A glutamate sits in the middle of this site on glutathione transferase, projecting from a helix that also carries an arginine, a histidine and several nonpolar side chains. A second helix lies on one side and an extended strand on the other. The binder is a nanobody, numbered sequentially along its chain, as is the target. All structures and binding effects described here come from computation, with no measurement behind them.

Target sequence: MCLSFRIDMYTEGIIDLYELFMCVLVTPDKKDTRMALIKDRRQNYYFPVFEKVLKSHGQDYLAGNKLSRADIHLVELLYCVEEVDASLLAAFPLLQALKTKISNLPNVKTFL

Starting nanobody: EVQLVESGGGLVQAGGSLRLSCVASGISISHRPLAWYRQPPGNERDWVATIGRHLTAYADSVKGRFTVSRDNAKNTLYLQMNSLEPEDTATYYCWDFGNDIWGQGTLVTVSS

Predicted starting complex, target first:
């Protein structure tokens, strides 16, 4: 599987989960229903898969040792996750490490 | 229905500047992650810049030369491109990350 295809696959998964978190942030009146959907997808697929990818190659970024657009989009998602409920990341130390690393890059500026 | 429409592309000499616009309709761009991508002739789309809810980030190839911004009152995303190089020649697209919606693109040609 080529590098570009893997980056596209990661990005598609990030978009799917991001849609749920954004709905919680911008329309909070359905929070309980949306949180149940988020926990199901996060716990059963997306965050465990991304954590395993990072663990399996032991390098800094989703696609290996080079930054890609998937990392930027994932970290934006992880900030949205923390805005909703920071405890959702407690089981994913490699994702948390990725968020910190990306946030400190010279070509990235964070704001809250 | 969500739509994104890019404009501002054209022919410019190397060293010049352009500002691209992406007007959104059907959604408010406030607090949404939006990105600029570009597709050089005969190549795949490359990530250029992201402005998210919590970060801005730039590809290494454009850092320091390009600036992404948004004007919530006009519901418009901007890409200010300075110190343009022939390698910046591409069709530029805006992307609504949260809805996975792309604009139609605007062509930028940088002559040497």
């Amino acid at each position: 599987m080529c590098l570009s295809f893997r980056i596209d696959m990661y990005t598609e998964g990030i978009i799917d989960l991001y849609e749920l978190f954004m709905c919680v942030l911008v329309t909070p009146d359905k929070k309980d229903t949306r949180m149940a959907l988020i926990k199901d997808r996060r716990q059963n697929y997306y965050f465990p898969v991304f954590e395993k990818v990072l663990k399996s190659h032991g390098q800094d970024y989703l696609a290996g040792n080079k930054l890609s657009r998937a990392d930027i989009h994932l970290v934006e998602l992880l900030y949205c996750v923390e805005e909703v409920d920071a405890s959702l990341l407690a089981a994913f130390p490699l994702l948390q490490a990725l968020k910190t690393k990306i946030s400190n890059l010279p070509n990235v500026k964070t704001f809250l | 229905e969500v739509q994104l429409v890019e404009s501002g592309g054209g022919l410019v000499q190397a060293g010049g500047s352009l500002r691209l616009s992406c007007v959104a309709s059907g959604i408010s761009i406030s607090h949404r992650p939006l990105a600029w991508y570009r597709q050089p002739p005969g190549n795949e789309r490359d990530w250029v810049a992201t402005i998210g809810r919590h970060l801005t980030a730039y590809a290494d190839s454009v850092k320091g030369r390009f600036t992404v911004s948004r004007d919530n009152a006009k519901n418009t995303l901007y890409l200010q491109m300075n110190s343009l190089e022939p390698e910046d020649t591409a069709t530029y697209y805006c992307w609504d990350f949260g809805n996975d919606i792309w604009g139609q693109g605007t062509l930028v040609t940088v002559s040497s």

That glutamate is the target's Glu76, and it hydrogen bonds to the backbone of the nanobody's CDR2 loop. Binder residues 54, 56 and 58 pair, backbone to backbone, with target Phe111, Lys109 and Asn107, while binder Arg53 forms a salt bridge with target Glu83. In CDR3, Phe97 lies against target Ile14, Ile15, Tyr18 and His73. This design is the first running best. Each variant makes swaps in the running best and is compared with it.

The first variant changes histidine 54 to arginine and threonine 56 to serine, both in CDR2, and it ranks lower. Arg54 turns a hydrogen bond with target Glu83 into a salt bridge but loses touch with target Cys80 and Leu112. Ser56 keeps its backbone pairing and meets target Phe111. The new charge pair may not repay the lost packing, although the two swaps cannot be separated.

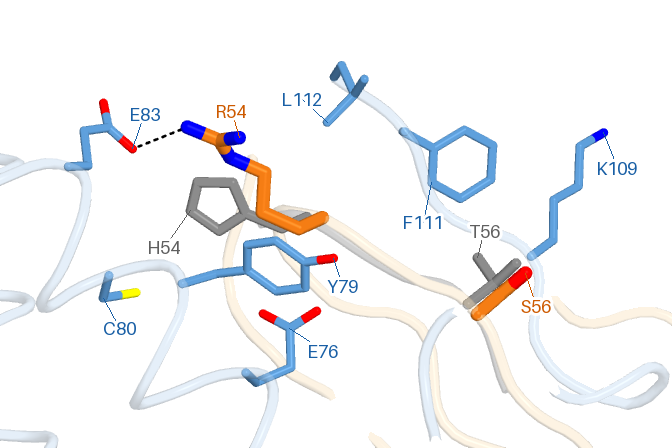
Histidine 54 to arginine and threonine 56 to serine, with old side chains in gray, new ones in orange and target residues, including Glu83 and Phe111, in blue. Dashes in these pictures mark polar contacts in a single prediction; a bond that most other predictions lack is treated as absent in the text.

Alanine 35 to asparagine, threonine 56 to isoleucine, phenylalanine 97 to aspartate and glycine 98 to leucine come together, and predicted binding is stronger. Asp97 gives up the ring's nonpolar contacts for a salt bridge with target Arg69 and a hydrogen bond to target His73. Leu98 covers target Ile15 and Tyr18, so CDR3 appears to gain polar partners without abandoning the greasy patch. Ile56 rests on target Phe111, while Asn35 in CDR1 only grazes the target. No single swap can claim the gain, and all four enter the running best.

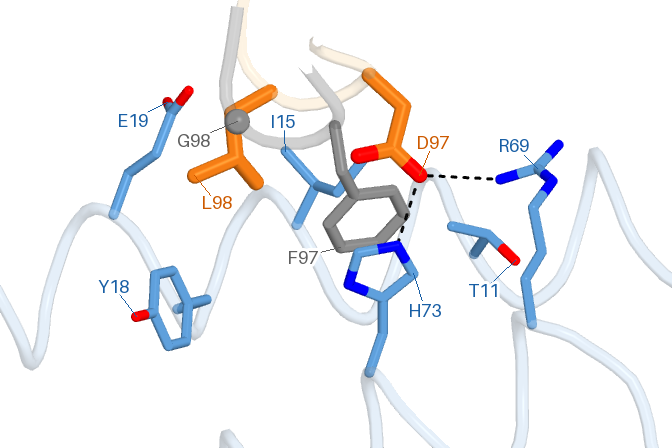
Phenylalanine 97 to aspartate and glycine 98 to leucine near target Ile15, Tyr18, Arg69 and His73, with the old binder laid onto the new pose.

Swapping tyrosine 58 to phenylalanine leaves predicted binding about the same. This CDR2 position holds target Asn107 through backbone hydrogen bonds, which survive, so the tyrosine hydroxyl seems to add little. The running best keeps Tyr58.

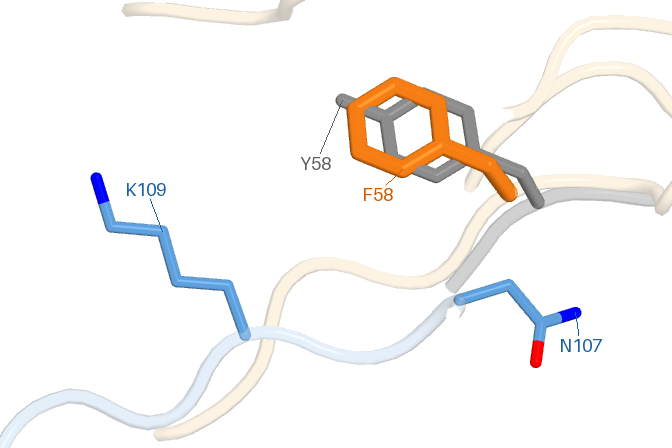
Tyrosine 58 to phenylalanine beside target Asn107 and Lys109.

With leucine 55 to tyrosine and isoleucine 56 to phenylalanine, the nanobody is expected to be a much weaker binder. Leu55 normally nestles among target Val75, Tyr79, Val108 and Thr110, between helix and strand, with Ile56 paired to the strand beside it. The variant cannot be placed reliably on the target, so crowding by the rings is only a guess.

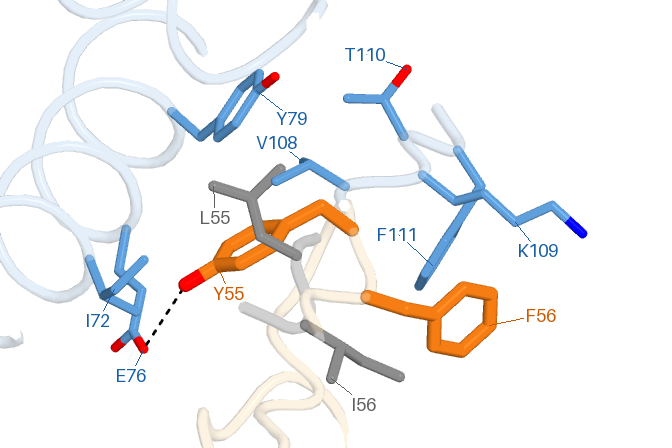
Leucine 55 to tyrosine and isoleucine 56 to phenylalanine, with target Tyr79, Val108, Thr110 and Phe111.

On its own, asparagine 35 to lysine is predicted to destabilize the complex greatly. Where asparagine only brushes target Arg69 and His73, lysine presses on that histidine, and the binder's Pro33 and Trp95 lose their respective contacts with His73 and Arg69. A long, positive side chain is probably unwelcome so near the target's arginine.

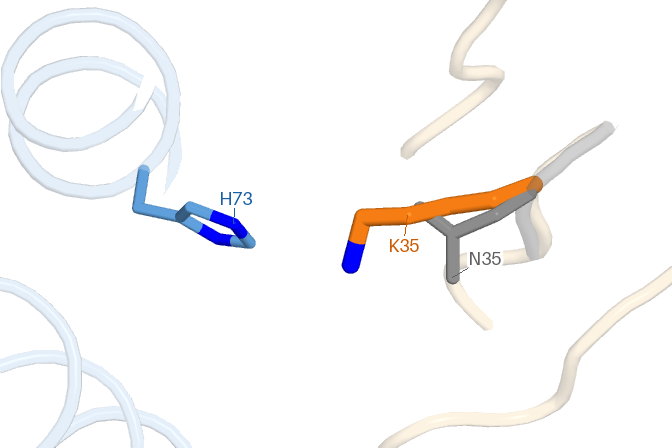
Asparagine 35 to lysine beside target His73, with the old binder overlaid on the new pose.

Another variant combines glycine 52 to serine, leucine 55 to phenylalanine, isoleucine 56 to leucine and alanine 57 to arginine, and ranks far lower. Ser52 gains a hydrogen bond to target Glu76, Phe55 reaches target Ile102, and Arg57 adds target Val108, while Leu56 behaves like isoleucine. However, the backbone bonds from binder positions 53 and 55 to Glu76 disappear. The added bulk may shift CDR2 off its seat on the glutamate.

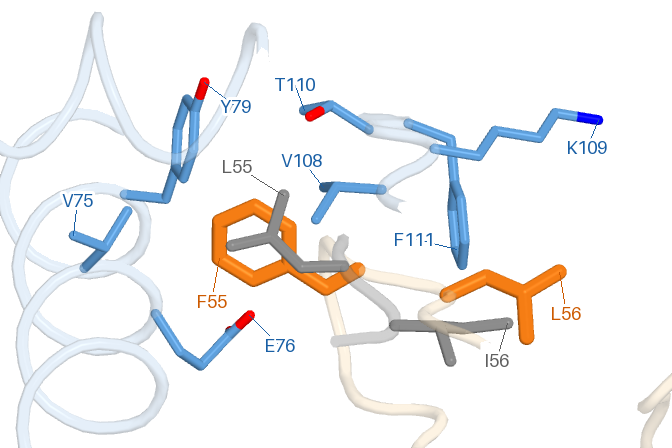
Leucine 55 to phenylalanine and isoleucine 56 to leucine among target Val75, Glu76, Tyr79, Val108 and Phe111.

Predicted binding is much weaker when histidine 54 to arginine joins three reversions: asparagine 35 to alanine, aspartate 97 to phenylalanine and leucine 98 to glycine. Arg54 again pairs with target Glu83. Phe97 returns to the nonpolar patch at the cost of the polar bonds to target Arg69 and His73, and Gly98 and Ala35 offer almost no contact. This fits a useful role for the Asp97 and Leu98 pair, though Arg54 may share the blame.

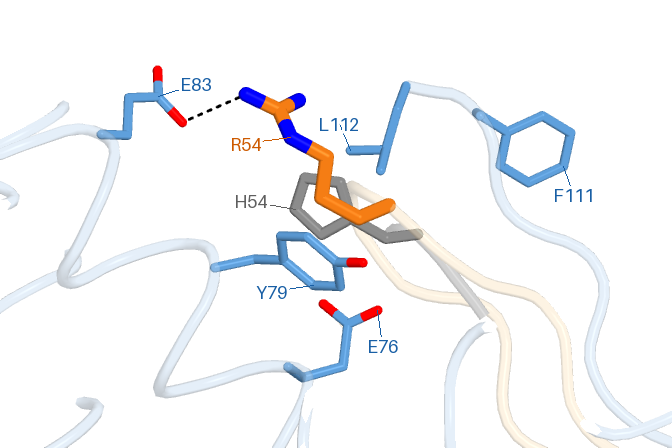
Histidine 54 to arginine with target Glu76, Tyr79, Glu83 and Leu112.

Changing only glycine 52 to arginine gives a design that ranks far lower. Glycine hardly meets target Glu76, whereas arginine lies against it and hydrogen bonds to target His73. Meanwhile the binder's His31, Pro33 and Thr50 lose contacts with target Tyr18, His73 and Ile72, respectively. Even with an attractive charge, a side chain here seems to cost its neighbours more than it earns.

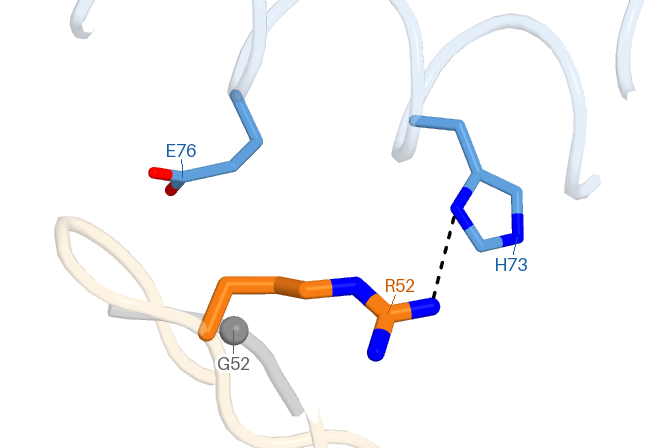
Glycine 52 to arginine next to target His73 and Glu76.

The swap of histidine 54 to isoleucine is predicted to stabilize the complex. Histidine's side-chain hydrogen bond to target Glu76 goes, but the backbone bonds to target Glu76 and Phe111 stay. Isoleucine sits against target Glu76 and Tyr79 and adds Leu112. A branched, nonpolar side chain plausibly suits the tyrosine and leucine, while the backbone does the polar work. Ile54 joins the running best.

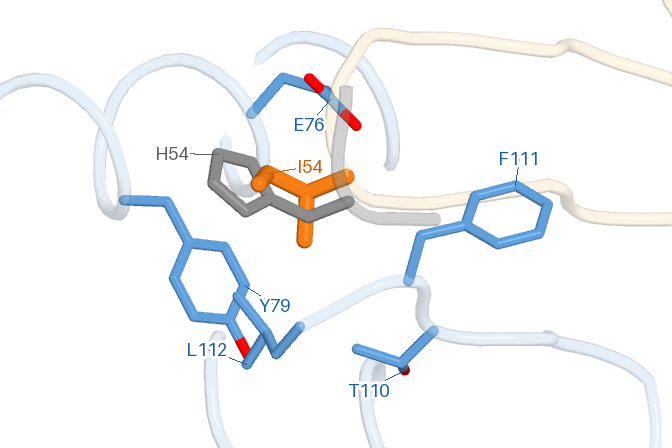
Histidine 54 to isoleucine among target Glu76, Tyr79, Phe111 and Leu112.

A variant carrying isoleucine 54 to tryptophan, leucine 55 to phenylalanine, tyrosine 58 to asparagine and aspartate 97 to histidine is expected to be a far weaker binder. Trp54 spreads onto target Met22, Leu25 and Cys80, yet neither it nor Phe55 keeps its backbone bond to target Glu76. His97 lacks the salt bridge to target Arg69, while Asn58 preserves the backbone pairing. Touching more surface apparently does not make up for those lost polar bonds.

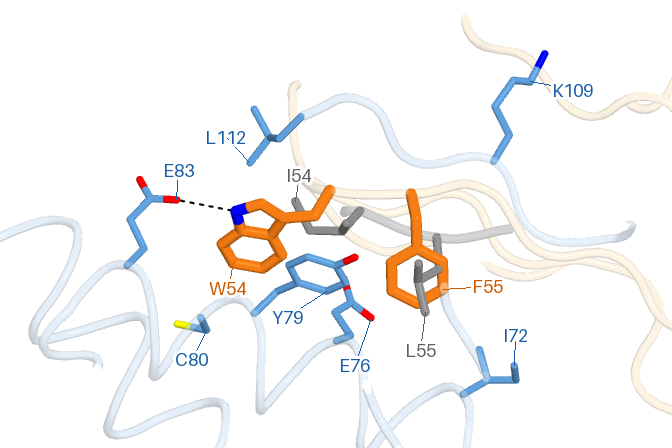
Isoleucine 54 to tryptophan and leucine 55 to phenylalanine near target Glu76, Tyr79, Cys80 and Glu83.

Threonine 50 to valine, glycine 52 to serine, isoleucine 54 to alanine and leucine 55 to histidine together rank far lower. No dependable model of this complex emerges, so there are no new contacts to read. The swaps trim the side chain that meets target Tyr79 and Leu112 and put a polar ring where leucine meets target Ile72, Val75 and Val108, and either change could hurt.

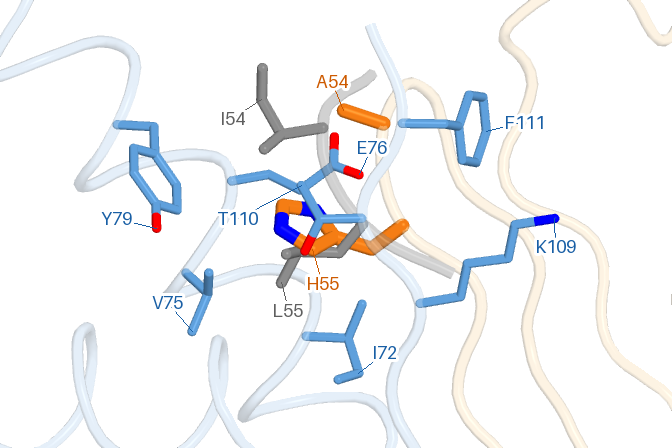
Leucine 55 to histidine and isoleucine 54 to alanine, with target Ile72, Val75, Glu76 and Tyr79.

After threonine 50 to tryptophan and alanine 57 to phenylalanine, predicted binding is weaker. Both original side chains rest on target Ile72. Trp50 extends to target His73 and Glu76, and Phe57 to target Leu67, Leu105, Asn107 and Val108. In the binder's framework, however, Tyr37 lets go of target Arg69 and Trp47 of target Leu67, suggesting that the large rings wedge this edge open.

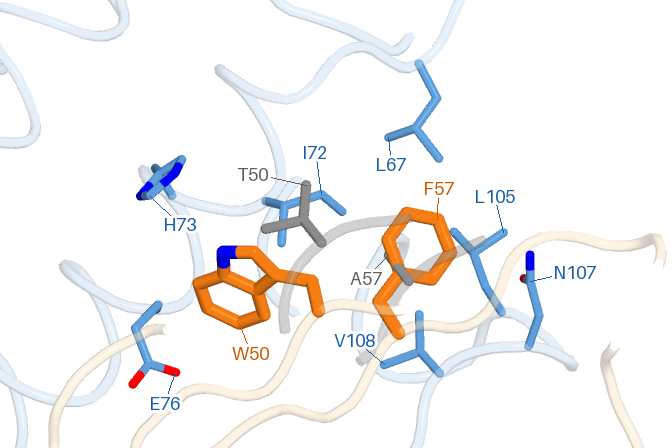
Alanine 57 to phenylalanine and threonine 50 to tryptophan around target Leu67, Ile72, His73 and Val108.

The combination of proline 33 to valine, tyrosine 58 to histidine, aspartate 97 to tryptophan and leucine 98 to tryptophan is predicted to destabilize the complex severely. The tryptophans cover the target helix from Thr11 to Met22 and hydrogen bond to target His73 and Glu19, but the salt bridge to target Arg69 is gone. Val33 leaves target Tyr18 and His73 for Glu76, and His58 keeps the backbone bonds. Losing the aspartate or the proline could each contribute.

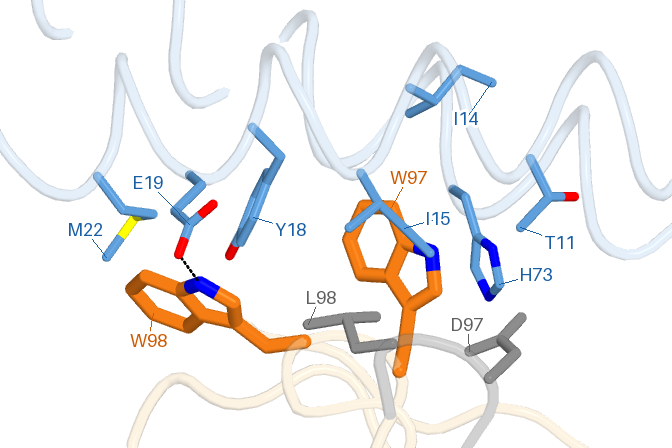
Aspartate 97 to tryptophan and leucine 98 to tryptophan beside target Ile15, Tyr18, Glu19 and His73.

With serine 30 to arginine and tyrosine 58 to aspartate, the design is expected to be a stronger binder. Position 30, in CDR1, has no lasting contact before or after. Asp58 keeps the backbone bonds to target Asn107 and sheds the ring's packing. The swapped residues' own contacts therefore do not explain the gain, although binder Trp47 now settles against target Ser68, Arg69 and Ile72. Both swaps pass into the running best.

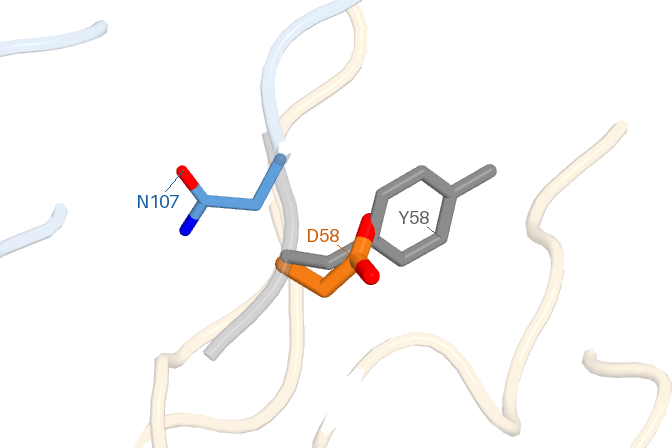
Tyrosine 58 to aspartate beside target Asn107.

Pairing arginine 53 to valine with leucine 55 to phenylalanine makes predicted binding much weaker. Val53 still touches target Met22 and keeps the backbone bond to target Glu76, but it cannot form the salt bridge with target Glu83. Phe55 leaves target Ile72 and reaches Tyr79 and Ser103. Both the missing charge and a poorly fitting ring are plausible causes.

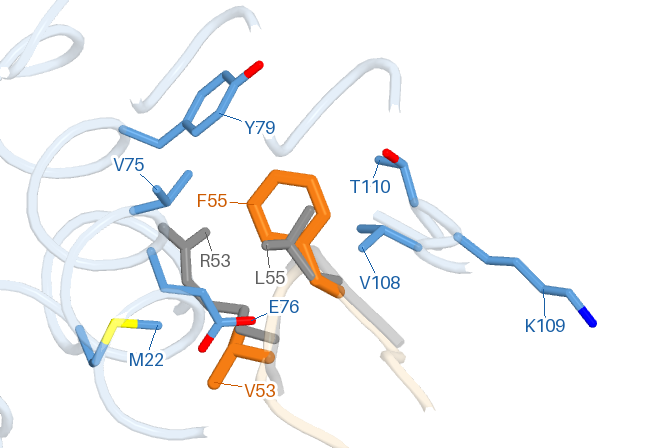
Leucine 55 to phenylalanine and arginine 53 to valine with target Met22, Val75, Glu76 and Tyr79.

Reverting isoleucine 56 to threonine leaves the ranking essentially unchanged. Either residue pairs with the backbone of target Lys109 and leans on target Phe111. Both are branched near the backbone, a shape that suits strands, and the result hints that this position contributes little to the earlier four-swap gain. Ile56 stays.

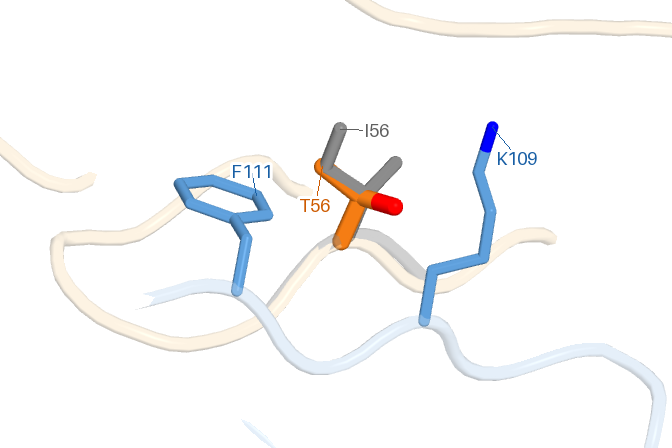
Isoleucine 56 to threonine alongside target Lys109 and Phe111.

A variant with isoleucine 54 to threonine and aspartate 58 to glutamine ranks far lower. Thr54 retains target Tyr79 and Leu112 as neighbours and adds a hydrogen bond to target Glu76. Gln58 lies against target Asn107, while binder Trp47 loses target Ser68 and Ile72. These modest changes hardly account for so large a drop, though threonine does offer less nonpolar surface.

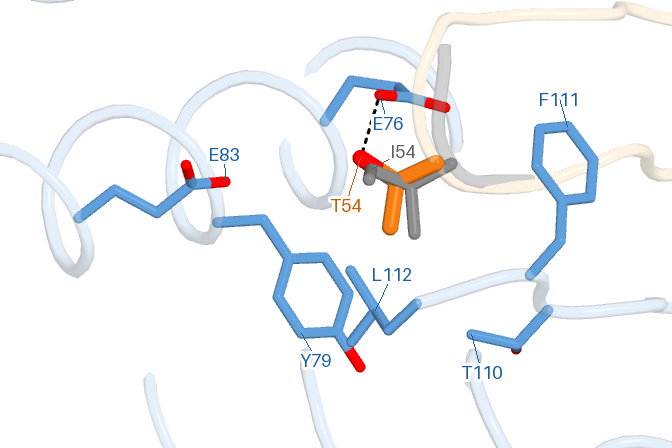
Isoleucine 54 to threonine among target Glu76, Tyr79 and Leu112.

Arginine 53 to isoleucine, made with aspartate 58 to threonine, is predicted to destabilize the complex. Ile53 touches target Tyr18 in place of Met22 and forfeits the salt bridge to target Glu83, whereas Thr58 bonds to target Asn107 just as aspartate does. The lost charge pair is the more visible explanation, but it is not tested alone.

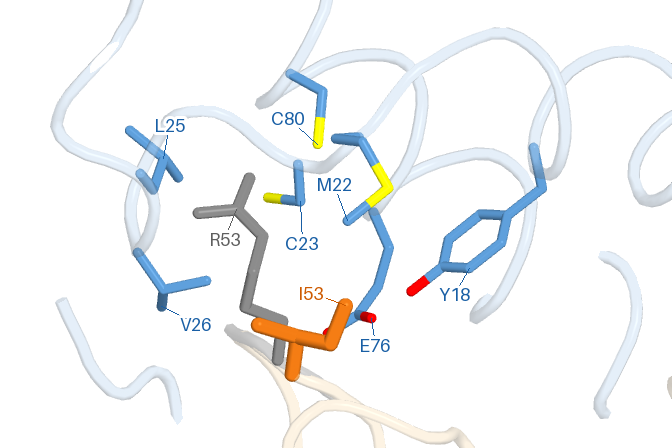
Arginine 53 to isoleucine near target Tyr18, Met22 and Glu76.

Returning isoleucine 54 to histidine and isoleucine 56 to threonine yields weaker predicted binding. His54 regains its side-chain hydrogen bond to target Glu76 and touches target Cys80, but binder Leu55 slips off target Ile72. Thr56 keeps the same contacts and is neutral on its own, so the loss probably belongs to position 54.

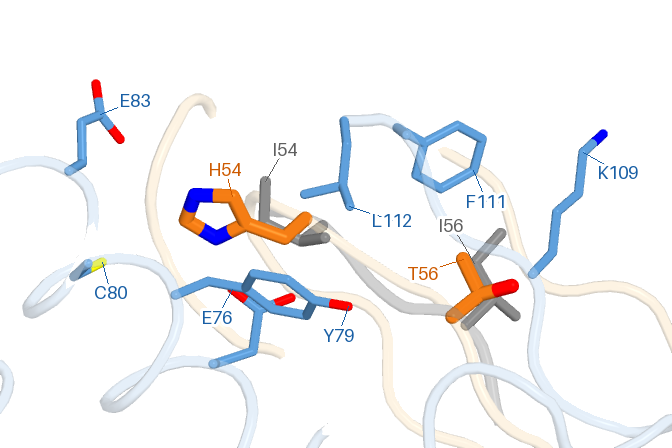
Isoleucine 54 to histidine and isoleucine 56 to threonine with target Glu76, Tyr79, Cys80 and Phe111.

The best design overall carries Arg30, Asn35, Ile54, Ile56, Asp58, Asp97 and Leu98. It is expected to be a much stronger binder than the starting nanobody, and its interface is modelled with confidence.

Final nanobody: EVQLVESGGGLVQAGGSLRLSCVASGISIRHRPLNWYRQPPGNERDWVATIGRILIADADSVKGRFTVSRDNAKNTLYLQMNSLEPEDTATYYCWDDLNDIWGQGTLVTVSS

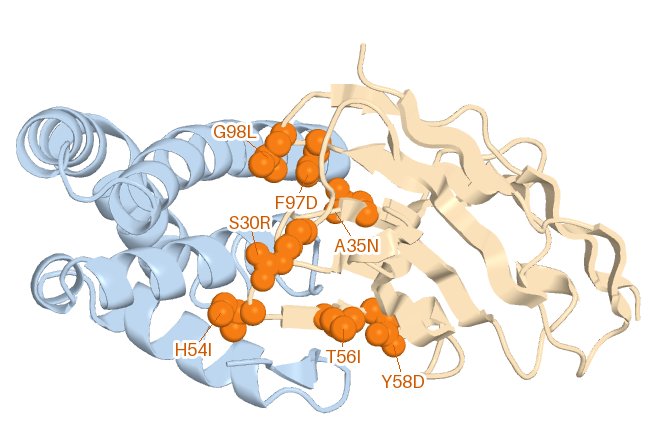
The whole final complex, with the target in pale blue, the binder in pale orange and side chains that differ from the start as orange spheres.

For this target, the predictions favor a CDR2 whose backbone grips the target's Glu76 and pairs with its Asn107, Lys109 and Phe111. They favor medium-sized nonpolar side chains within that loop: isoleucine at 54, against target Tyr79 and Leu112, and leucine at 55, between helix and strand. Position 54 has the cleaner evidence, since Leu55 is only ever replaced alongside other swaps. Binder positions 56 and 58 work mainly through the backbone and accept some variation, with aspartate at 58 in the best design.

Around this core, the favored designs keep binder Arg53 opposite target Glu83, binder Asp97 opposite target Arg69 and His73, and binder Leu98 on target Ile15 and Tyr18, although these preferences also rest on combined swaps. The predictions argue against lysine at 35 and arginine in place of Gly52 and, less directly, against aromatic rings at 50, 55 and 57. Larger side chains often touch more of this target yet rank lower when the backbone bonds, salt bridges or framework contacts around them give way.